# Mutating a nanobody against a PadR family transcriptional regulator

Target, a PadR family transcriptional regulator: MAKSTTLLQGTLDLLILHSLGRGPLHGYAIAQTIHLLSDEVLTVEEGSLYPALYRLELDGALSSSWGLSENNRKAKYYEITRRGRKLIADQHQAWDRLSAAVDRVLARQPQ

Starting nanobody (VHH): QVQLVESGGGLVQAGGSLRLSCAASGRIDSNGVLGWFRQAPGKERESVAAIFLIDGSIHYADSVKGRFTISRDNSKNTVYLQMNSLKPEDTAVYYCAAIQFDSSEGYGMYEYWGQGTQVTVSS

Predicted complex (target, then binder):
Amino acid sequence: MAKSTTLLQGTLDLLILHSLGRGPLHGYAIAQTIHLLSDEVLTVEEGSLYPALYRLELDGALSSSWGLSENNRKAKYYEITRRGRKLIADQHQAWDRLSAAVDRVLARQPQ
Amino acid sequence: QVQLVESGGGLVQAGGSLRLSCAASGRIDSNGVLGWFRQAPGKERESVAAIFLIDGSIHYADSVKGRFTISRDNSKNTVYLQMNSLKPEDTAVYYCAAIQFDSSEGYGMYEYWGQGTQVTVSS
């Protein structure tokens, strides 16, 4: 399933931050990680990814530096900060609450 | 290529207001960013406000929230910064910036900067 699936508002940030939990990655690697971990359901478009990375850096959730990719090309690597790790926890908790609430609505009969 | 020209800086007393303008020439892709940055003497340049063109969302630095407002006019190539309740700490050179993301390879971004306009807030 290579087709893009629409993300709920605000979920891309959580997925980006989570993908960086094991160390720095460049943008292609972040998108590939999200795609792989979602069993190829989620495809993050470049038009959405890089503005989100920039916003997260402005927020202080990410830092960046230049390095060489697996193909020996210059690439910007992103690393999660302490503030970013706090955002993961907050956003994951908010997602758990939202998803559980949606599940309850879907499991119950309207009256 | 993008060229940026700032205007509207000056000297103002604390509590006062200024409106900065930035005329951009050239094309900024719909996934780009238009924004304002500032640099005070002896300090690193910091983001002040930004508009993300893909959805119109706006980001403000914590130090200016509630006092500054970024906006675009209908031309989409002119950006304003309305600065209210100015403090001496707001004294800096203010730069307009355009950020474009390289979609062909997802490889990075290109930053275009104006020459800056001085804002001085006296106590």

The site combined a helical surface of the target (G47, Y50, P51, Y54, R55, L58 and D59) with a strand bearing the basic R73 and K76. The binder's V33, F52, I99, F101 and M109 gathered around target Y54, while binder H59 hydrogen-bonded to target D59 and binder E105 formed a salt bridge with target R73. Numbering is sequential along each chain and follows no antibody scheme.

All structures and binding outcomes here were predicted by computation, and none came from an assay. Each mutant was made from, and compared with, the best design so far, called the baseline. Mutations always refer to the binder.

## V33M + S104V

V33M + S104V ranked far lower than the starting design. Binder V33, in CDR1, had rested against target Y54, whereas S104, in CDR3, had no lasting contact. The mutant could not be placed reliably on the target. The longer methionine may have crowded the tyrosine, though its effect was not isolated.

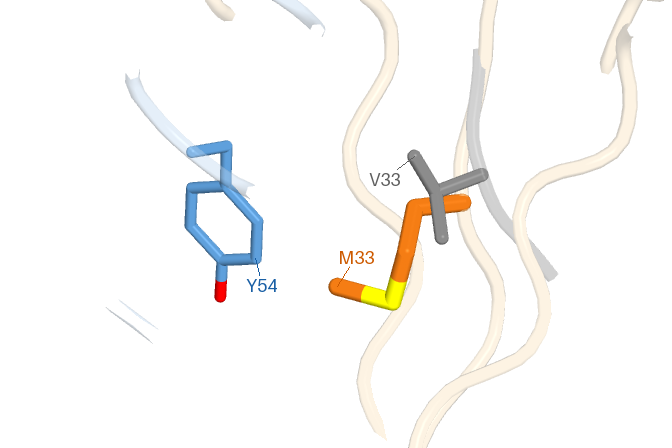
V33M beside target Y54, with the old side chain in gray, the new one in orange and the target in blue. Each close-up shows one of several predicted models, with close polar atoms joined by dashes; the description keeps to bonds found in a majority of the models.

## Y107E + M109P

Y107E + M109P was expected to enhance affinity and became the baseline. In CDR3, Y107 had grazed target Y50, W66 and K74 through K76, and glutamate kept only light contact with W66 and K74. Proline retained the methionine's packing on target K76 but gave up Y54. An acid may have suited the basic strand, and proline may have stiffened the loop, but neither could be credited alone.

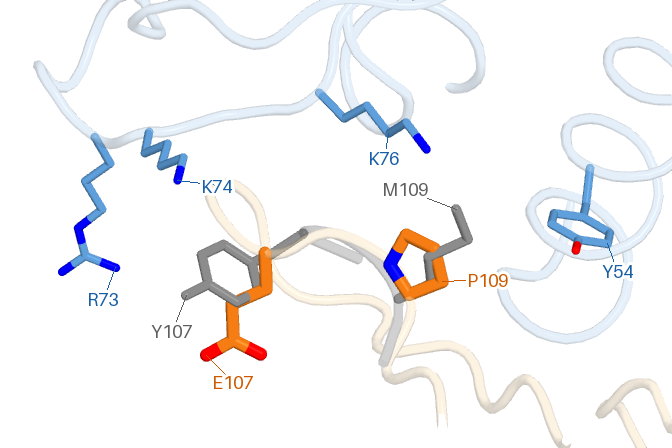
Y107E + M109P with target Y54, R73, K74 and K76.

## F52W + F101M

A large predicted loss followed F52W + F101M. Both phenylalanines had covered target P51 and Y54, with F52 in CDR2 extending to R55 and L58, and F101 in CDR3 to Y50. No dependable binding mode emerged. Enlarging one ring and removing the other plausibly spoiled their fit against the helix.

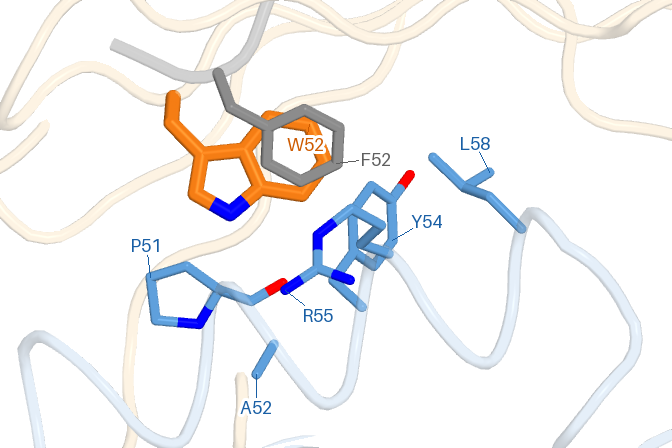
F52W with target P51, A52, Y54, R55 and L58.

## F101I + D102N

F101I + D102N was expected to reduce affinity sharply. The mutant's placement was uncertain, so its contacts could not be read. Since binder D102 had no stable partner, the likelier cause was replacing the flat ring against target Y50, P51 and Y54 with a smaller, branched side chain.

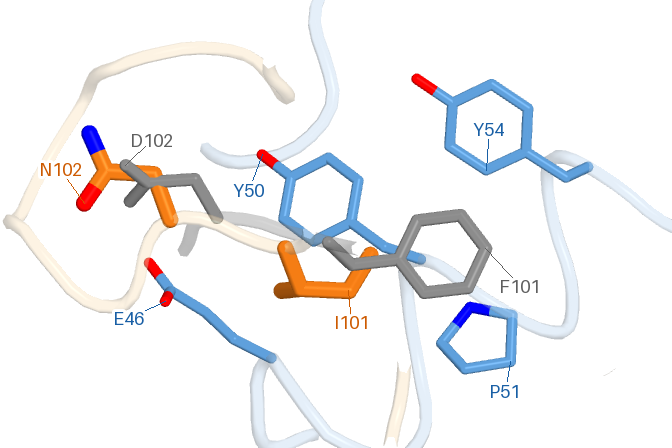
F101I + D102N with target E46, Y50, P51 and Y54.

## F52Y + D102P + E105W

F52Y + D102P + E105W ranked far lower, with no convincing complex. It added a hydroxyl to the binder ring lying along the target helix, constrained the CDR3 backbone, and put a bulky indole where glutamate had lightly met target R73. Any of these could have contributed.

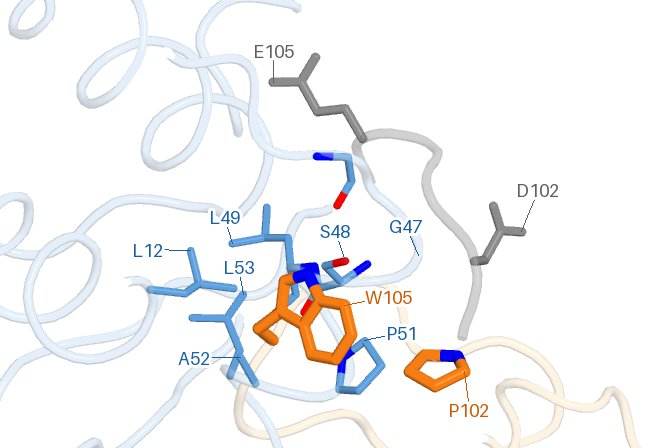
E105W and D102P, laid onto the baseline pose, with target residues including E45, G47, S48 and P51.

## A50Q + I54W

For A50Q + I54W, the predicted loss was large. In CDR2, A50 had just reached target L58, and I54 had skimmed target G47 and S48. Both replacements were bigger, and no reliable pose was found, suggesting that light contact did not mean spare room.

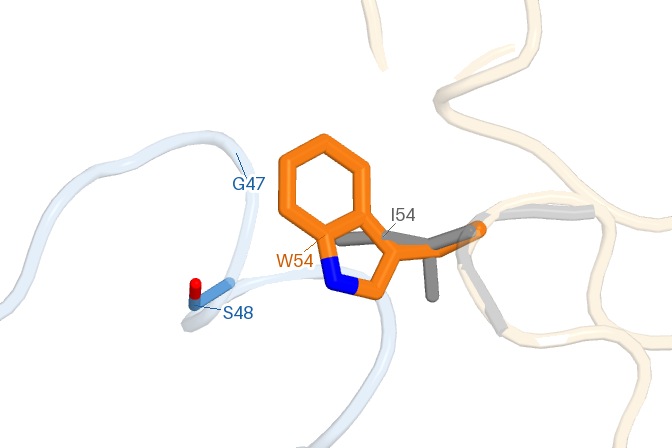
I54W, laid onto the baseline pose, with target G47 and S48.

## N31Q + I99F + E105K

N31Q + I99F + E105K ranked far below the baseline. Binder I99 had packed against target Y54, while binder N31 brushed target G47 and P51, and binder E105 brushed target R73. Phenylalanine might have overfilled the space beside the tyrosine, or lysine might have repelled the arginine, but there was no trustworthy pose to distinguish these ideas.

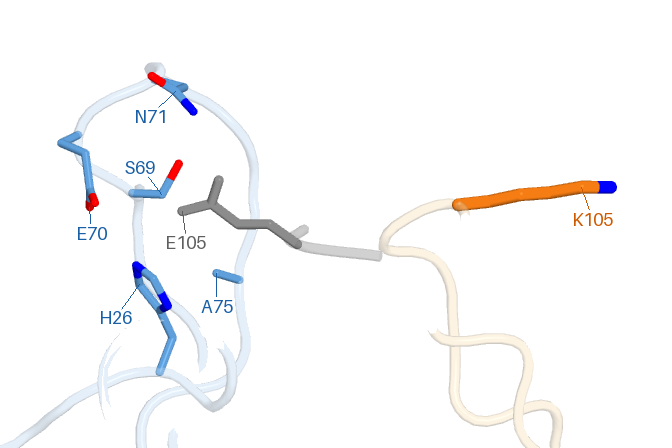
E105K, laid onto the baseline pose, with target H26, S69, E70, N71 and A75.

## H59D + F101L

H59D + F101L was expected to reduce affinity greatly. Binder H59 had leaned on target L58 and hydrogen-bonded to target D59, and binder F101 had spanned target Y50, P51 and Y54. Leucine preserved hydrophobicity without the aromatic face, while aspartate added a charge. The complex was too uncertain to show which change mattered.

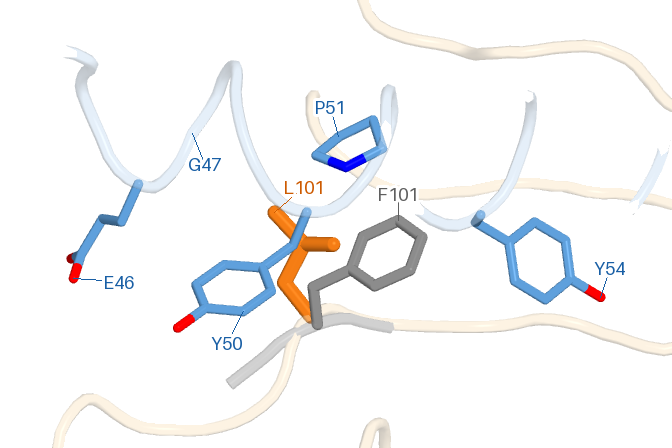
F101L, laid onto the baseline pose, with target E46, G47, Y50, P51 and Y54.

## F101W + E105L

F101W + E105L ranked lower, though less severely than the preceding mutants at position 101. Tryptophan still covered target Y50, P51 and Y54, and leucine grazed target E46 as well as R73. A larger ring could therefore occupy this patch. The similar contacts did not explain the loss, which may have reflected ring fit or the missing negative charge.

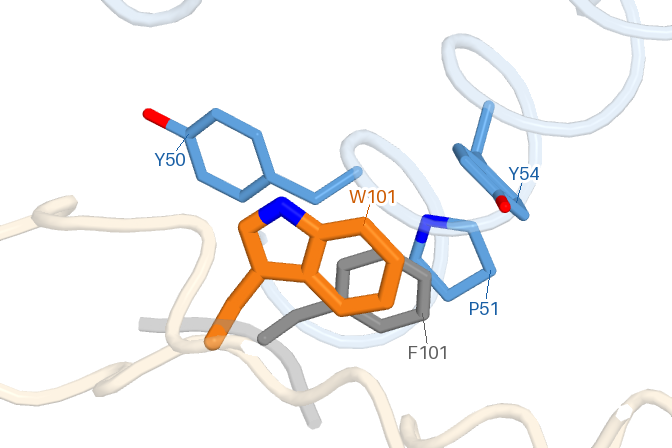
F101W with target Y50, P51 and Y54.

## F101V + S103H

F101V + S103H brought a large predicted loss and no well-defined complex. Valine was probably too short to replace the ring over target Y50, P51 and Y54. Histidine also removed the small hydroxyl side chain of binder S103, which had hydrogen-bonded to target E46.

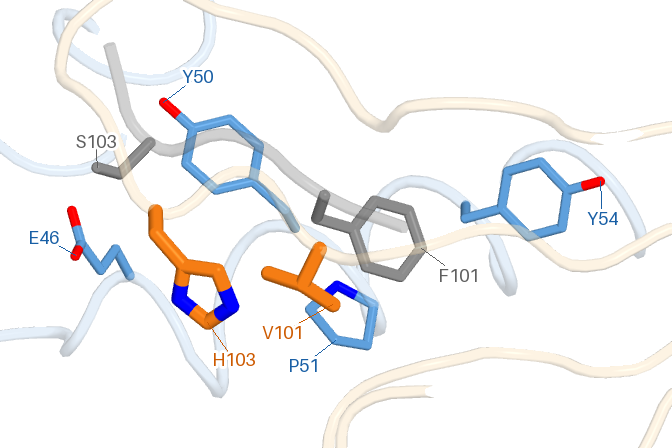
F101V + S103H, laid onto the baseline pose, with target E46, Y50, P51 and Y54.

## F101Y + P109F

With F101Y + P109F, the design ranked far lower. Tyrosine added a hydroxyl to the ring facing target Y50, P51 and Y54, and phenylalanine replaced the compact proline against target K76. No credible placement remained. Burying the hydroxyl or reshaping CDR3 could each have been costly.

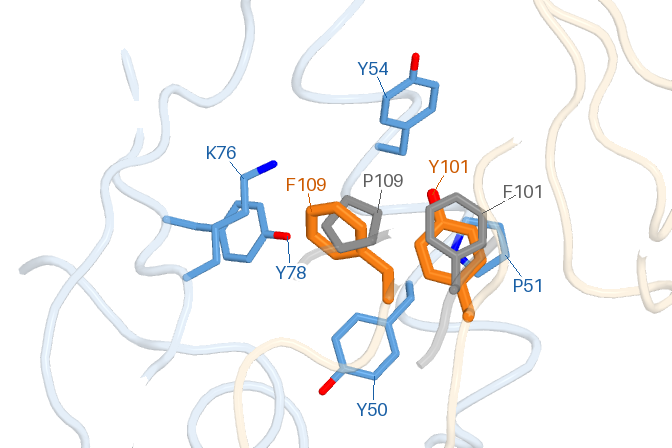
F101Y + P109F with target Y50, P51, Y54, K76 and Y78.

## E105G + G106P + E107G

E105G + G106P + E107G was expected to reduce affinity substantially. Binder G106 had skimmed target R73 through A75, whereas proline settled against target H26, Y28 and S69. The new glycines made only glancing contacts. Binder G108 gained backbone hydrogen bonds with target K74 and K76, and binder E111 a salt bridge with K76. However, binder F52 lost target L58, and binder S103 lost its bond to target E46. The added strand contacts apparently did not compensate for those losses and the removal of two acids.

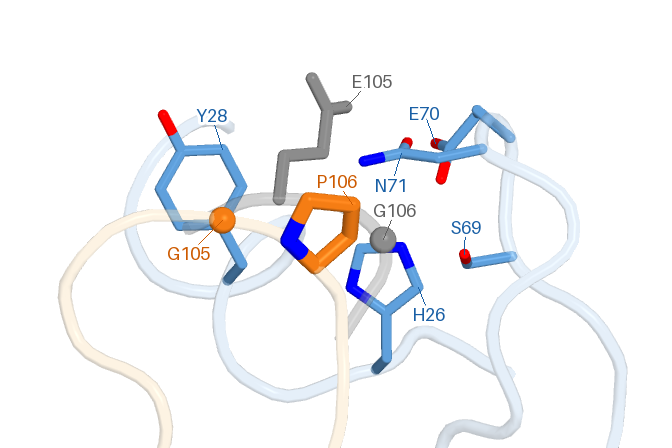
G106P and E105G, with the old binder laid onto the new pose, beside target H26, Y28, S69, E70 and N71.

## L53V + P109E

The prediction for L53V + P109E was a large loss. Binder position 53 had no persistent contact before or after, while E109 kept the packing on target K76 and added a salt bridge. These contacts did not account for the result, and a change in loop shape was one possibility.

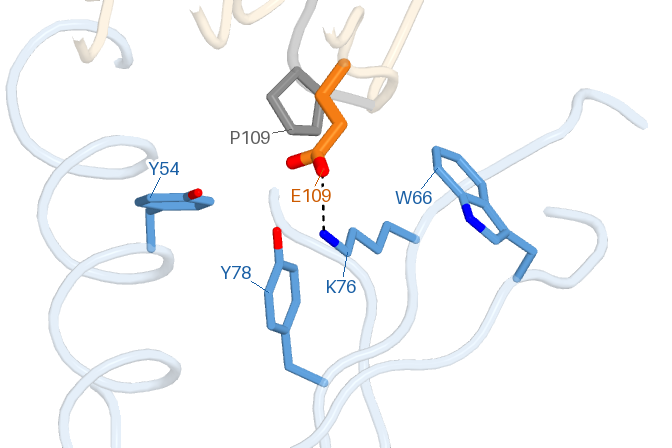
P109E with target Y54, W66, K76 and Y78.

## V33A + D102R

V33A + D102R ranked higher, and both mutations were carried forward. Alanine still met target Y54, and arginine lightly reached target E46 and Y50, where aspartate had lacked a steady partner. Binder framework residues F37 and S47 gained packing on target Y54 and L58, respectively, and binder N31 bonded to the backbone of target G47. Binder H59 lost its contacts with target L58 and D59. The smaller alanine may have let the framework settle closer, although arginine could also have contributed.

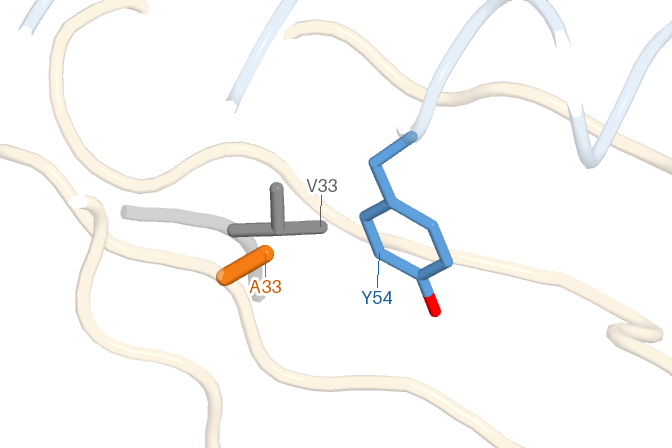
V33A with target Y54.

## F52K + F101W

F52K + F101W ranked far lower than the new baseline and had no dependable pose. Lysine replaced the ring over target P51, Y54, R55 and L58 with a flexible side chain sharing the arginine's charge. Because W101 had kept its contacts earlier, F52K was the stronger suspect, although the baseline had since changed.

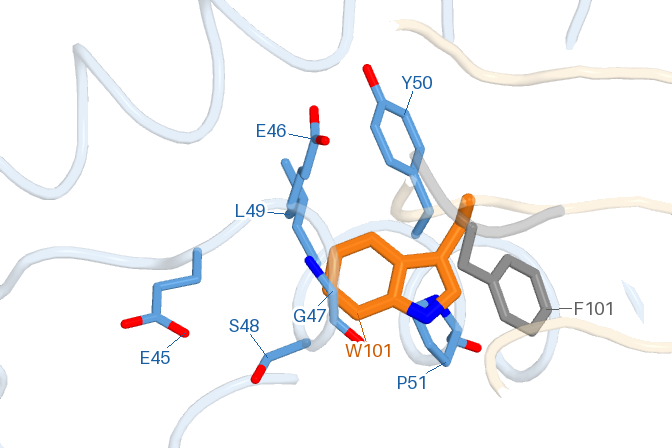
F101W, laid onto the baseline pose, with target E45 through P51.

## E105R + P109E

E105R + P109E produced a large predicted loss, leaving the binding mode unresolved. Binder E105 had lightly contacted target R73, and binder P109 had rested on target Y50 and K76. Reversing a charge near the basic strand and again giving up the proline were both plausible causes.

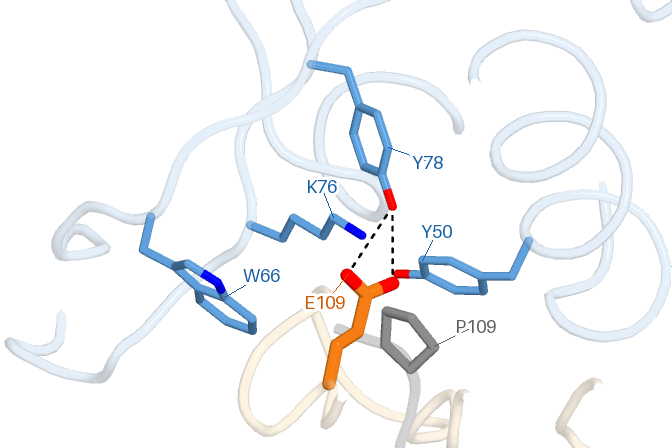
P109E with target Y50, W66, K76 and Y78.

## H59D + S104G + Y110I

H59D + S104G + Y110I gave a predicted gain and became the baseline. Binder H59 had by then been packing against target R55, and aspartate turned that contact into a salt bridge. Binder positions 104 and 110 had no steady contacts before or after, but may have altered CDR3's shape: binder E107 gained packing on target H26 and a backbone hydrogen bond with target K76. The gain came despite binder D62 approaching the like-charged target D59. H59D had earlier ranked far lower alongside F101L, so its accompanying mutations or the baseline probably mattered.

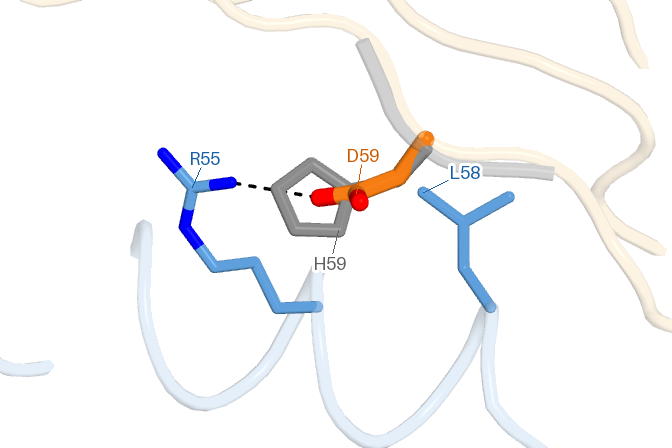
H59D with target R55 and L58.

## A33M + G108Y

A33M + G108Y was expected to reduce affinity markedly. Methionine maintained contact with target Y54, but binder F37 and A50 lost theirs, and binder N31 lost its bond to target G47. Binder G108 had hydrogen-bonded through its backbone to target Y50, whereas tyrosine lay against target W66, K74 and A75. Binder D59 gained packing on target R55, and binder E111 a hydrogen bond to target Y54. As suspected for V33M, bulk at position 33 may have held the binder off the helix, though G108Y could have shared responsibility.

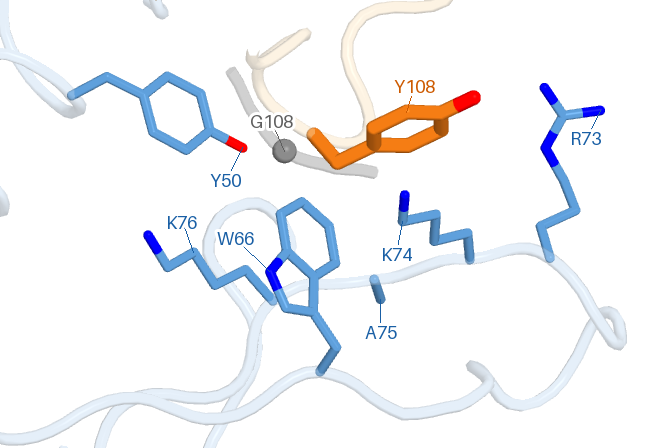
G108Y with target Y50, W66 and R73 through K76.

## The final design

The best design carried V33A + H59D + D102R + S104G + Y107E + M109P + Y110I. It ranked far higher than the start, and its interface was predicted with confidence.

Final sequence: QVQLVESGGGLVQAGGSLRLSCAASGRIDSNGALGWFRQAPGKERESVAAIFLIDGSIDYADSVKGRFTISRDNSKNTVYLQMNSLKPEDTAVYYCAAIQFRSGEGEGPIEYWGQGTQVTVSS

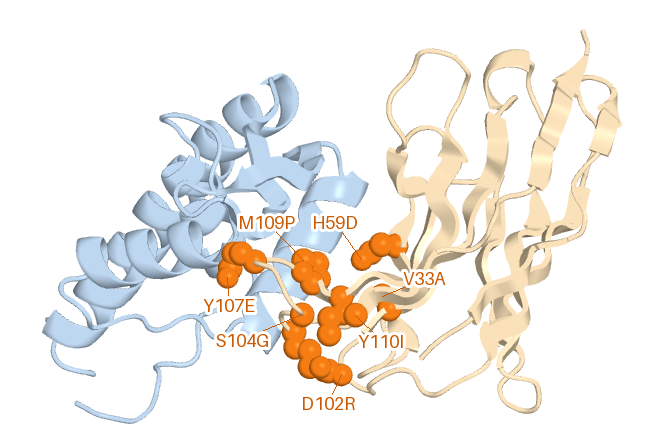
The final complex, with the target in pale blue, the binder in pale orange and side chains that differ from the start as orange spheres.

## What this target wants from a binder

The predictions favored a close hydrophobic fit around target Y54, supplied by binder A33, F37, A50, F52, I99 and F101. Phenylalanine was preferred at 52 and 101, where it also covered target P51, and small side chains at 33 and 50. Every mutant replacing either phenylalanine ranked lower, although no mutation was tested alone.

Around that core, the predictions favored complementary polar groups. Binder D59, D62 and E111 formed salt bridges with target R55, R83 and K76, respectively. Binder N31 hydrogen-bonded to target G47, and binder S103 to target E46 and Y50. In CDR3, the preferred sequence at 107 to 109 was glutamate, glycine and proline: E107 paired its backbone with target K74 and K76, G108 bonded to target Y50, and P109 rested on target Y50 and K76.

The predictions argued against adding bulk around target Y54, removing the acid at binder position 105, or replacing binder P109 once it was in place. Extra contacts, even salt bridges, were not enough on their own to raise predicted affinity.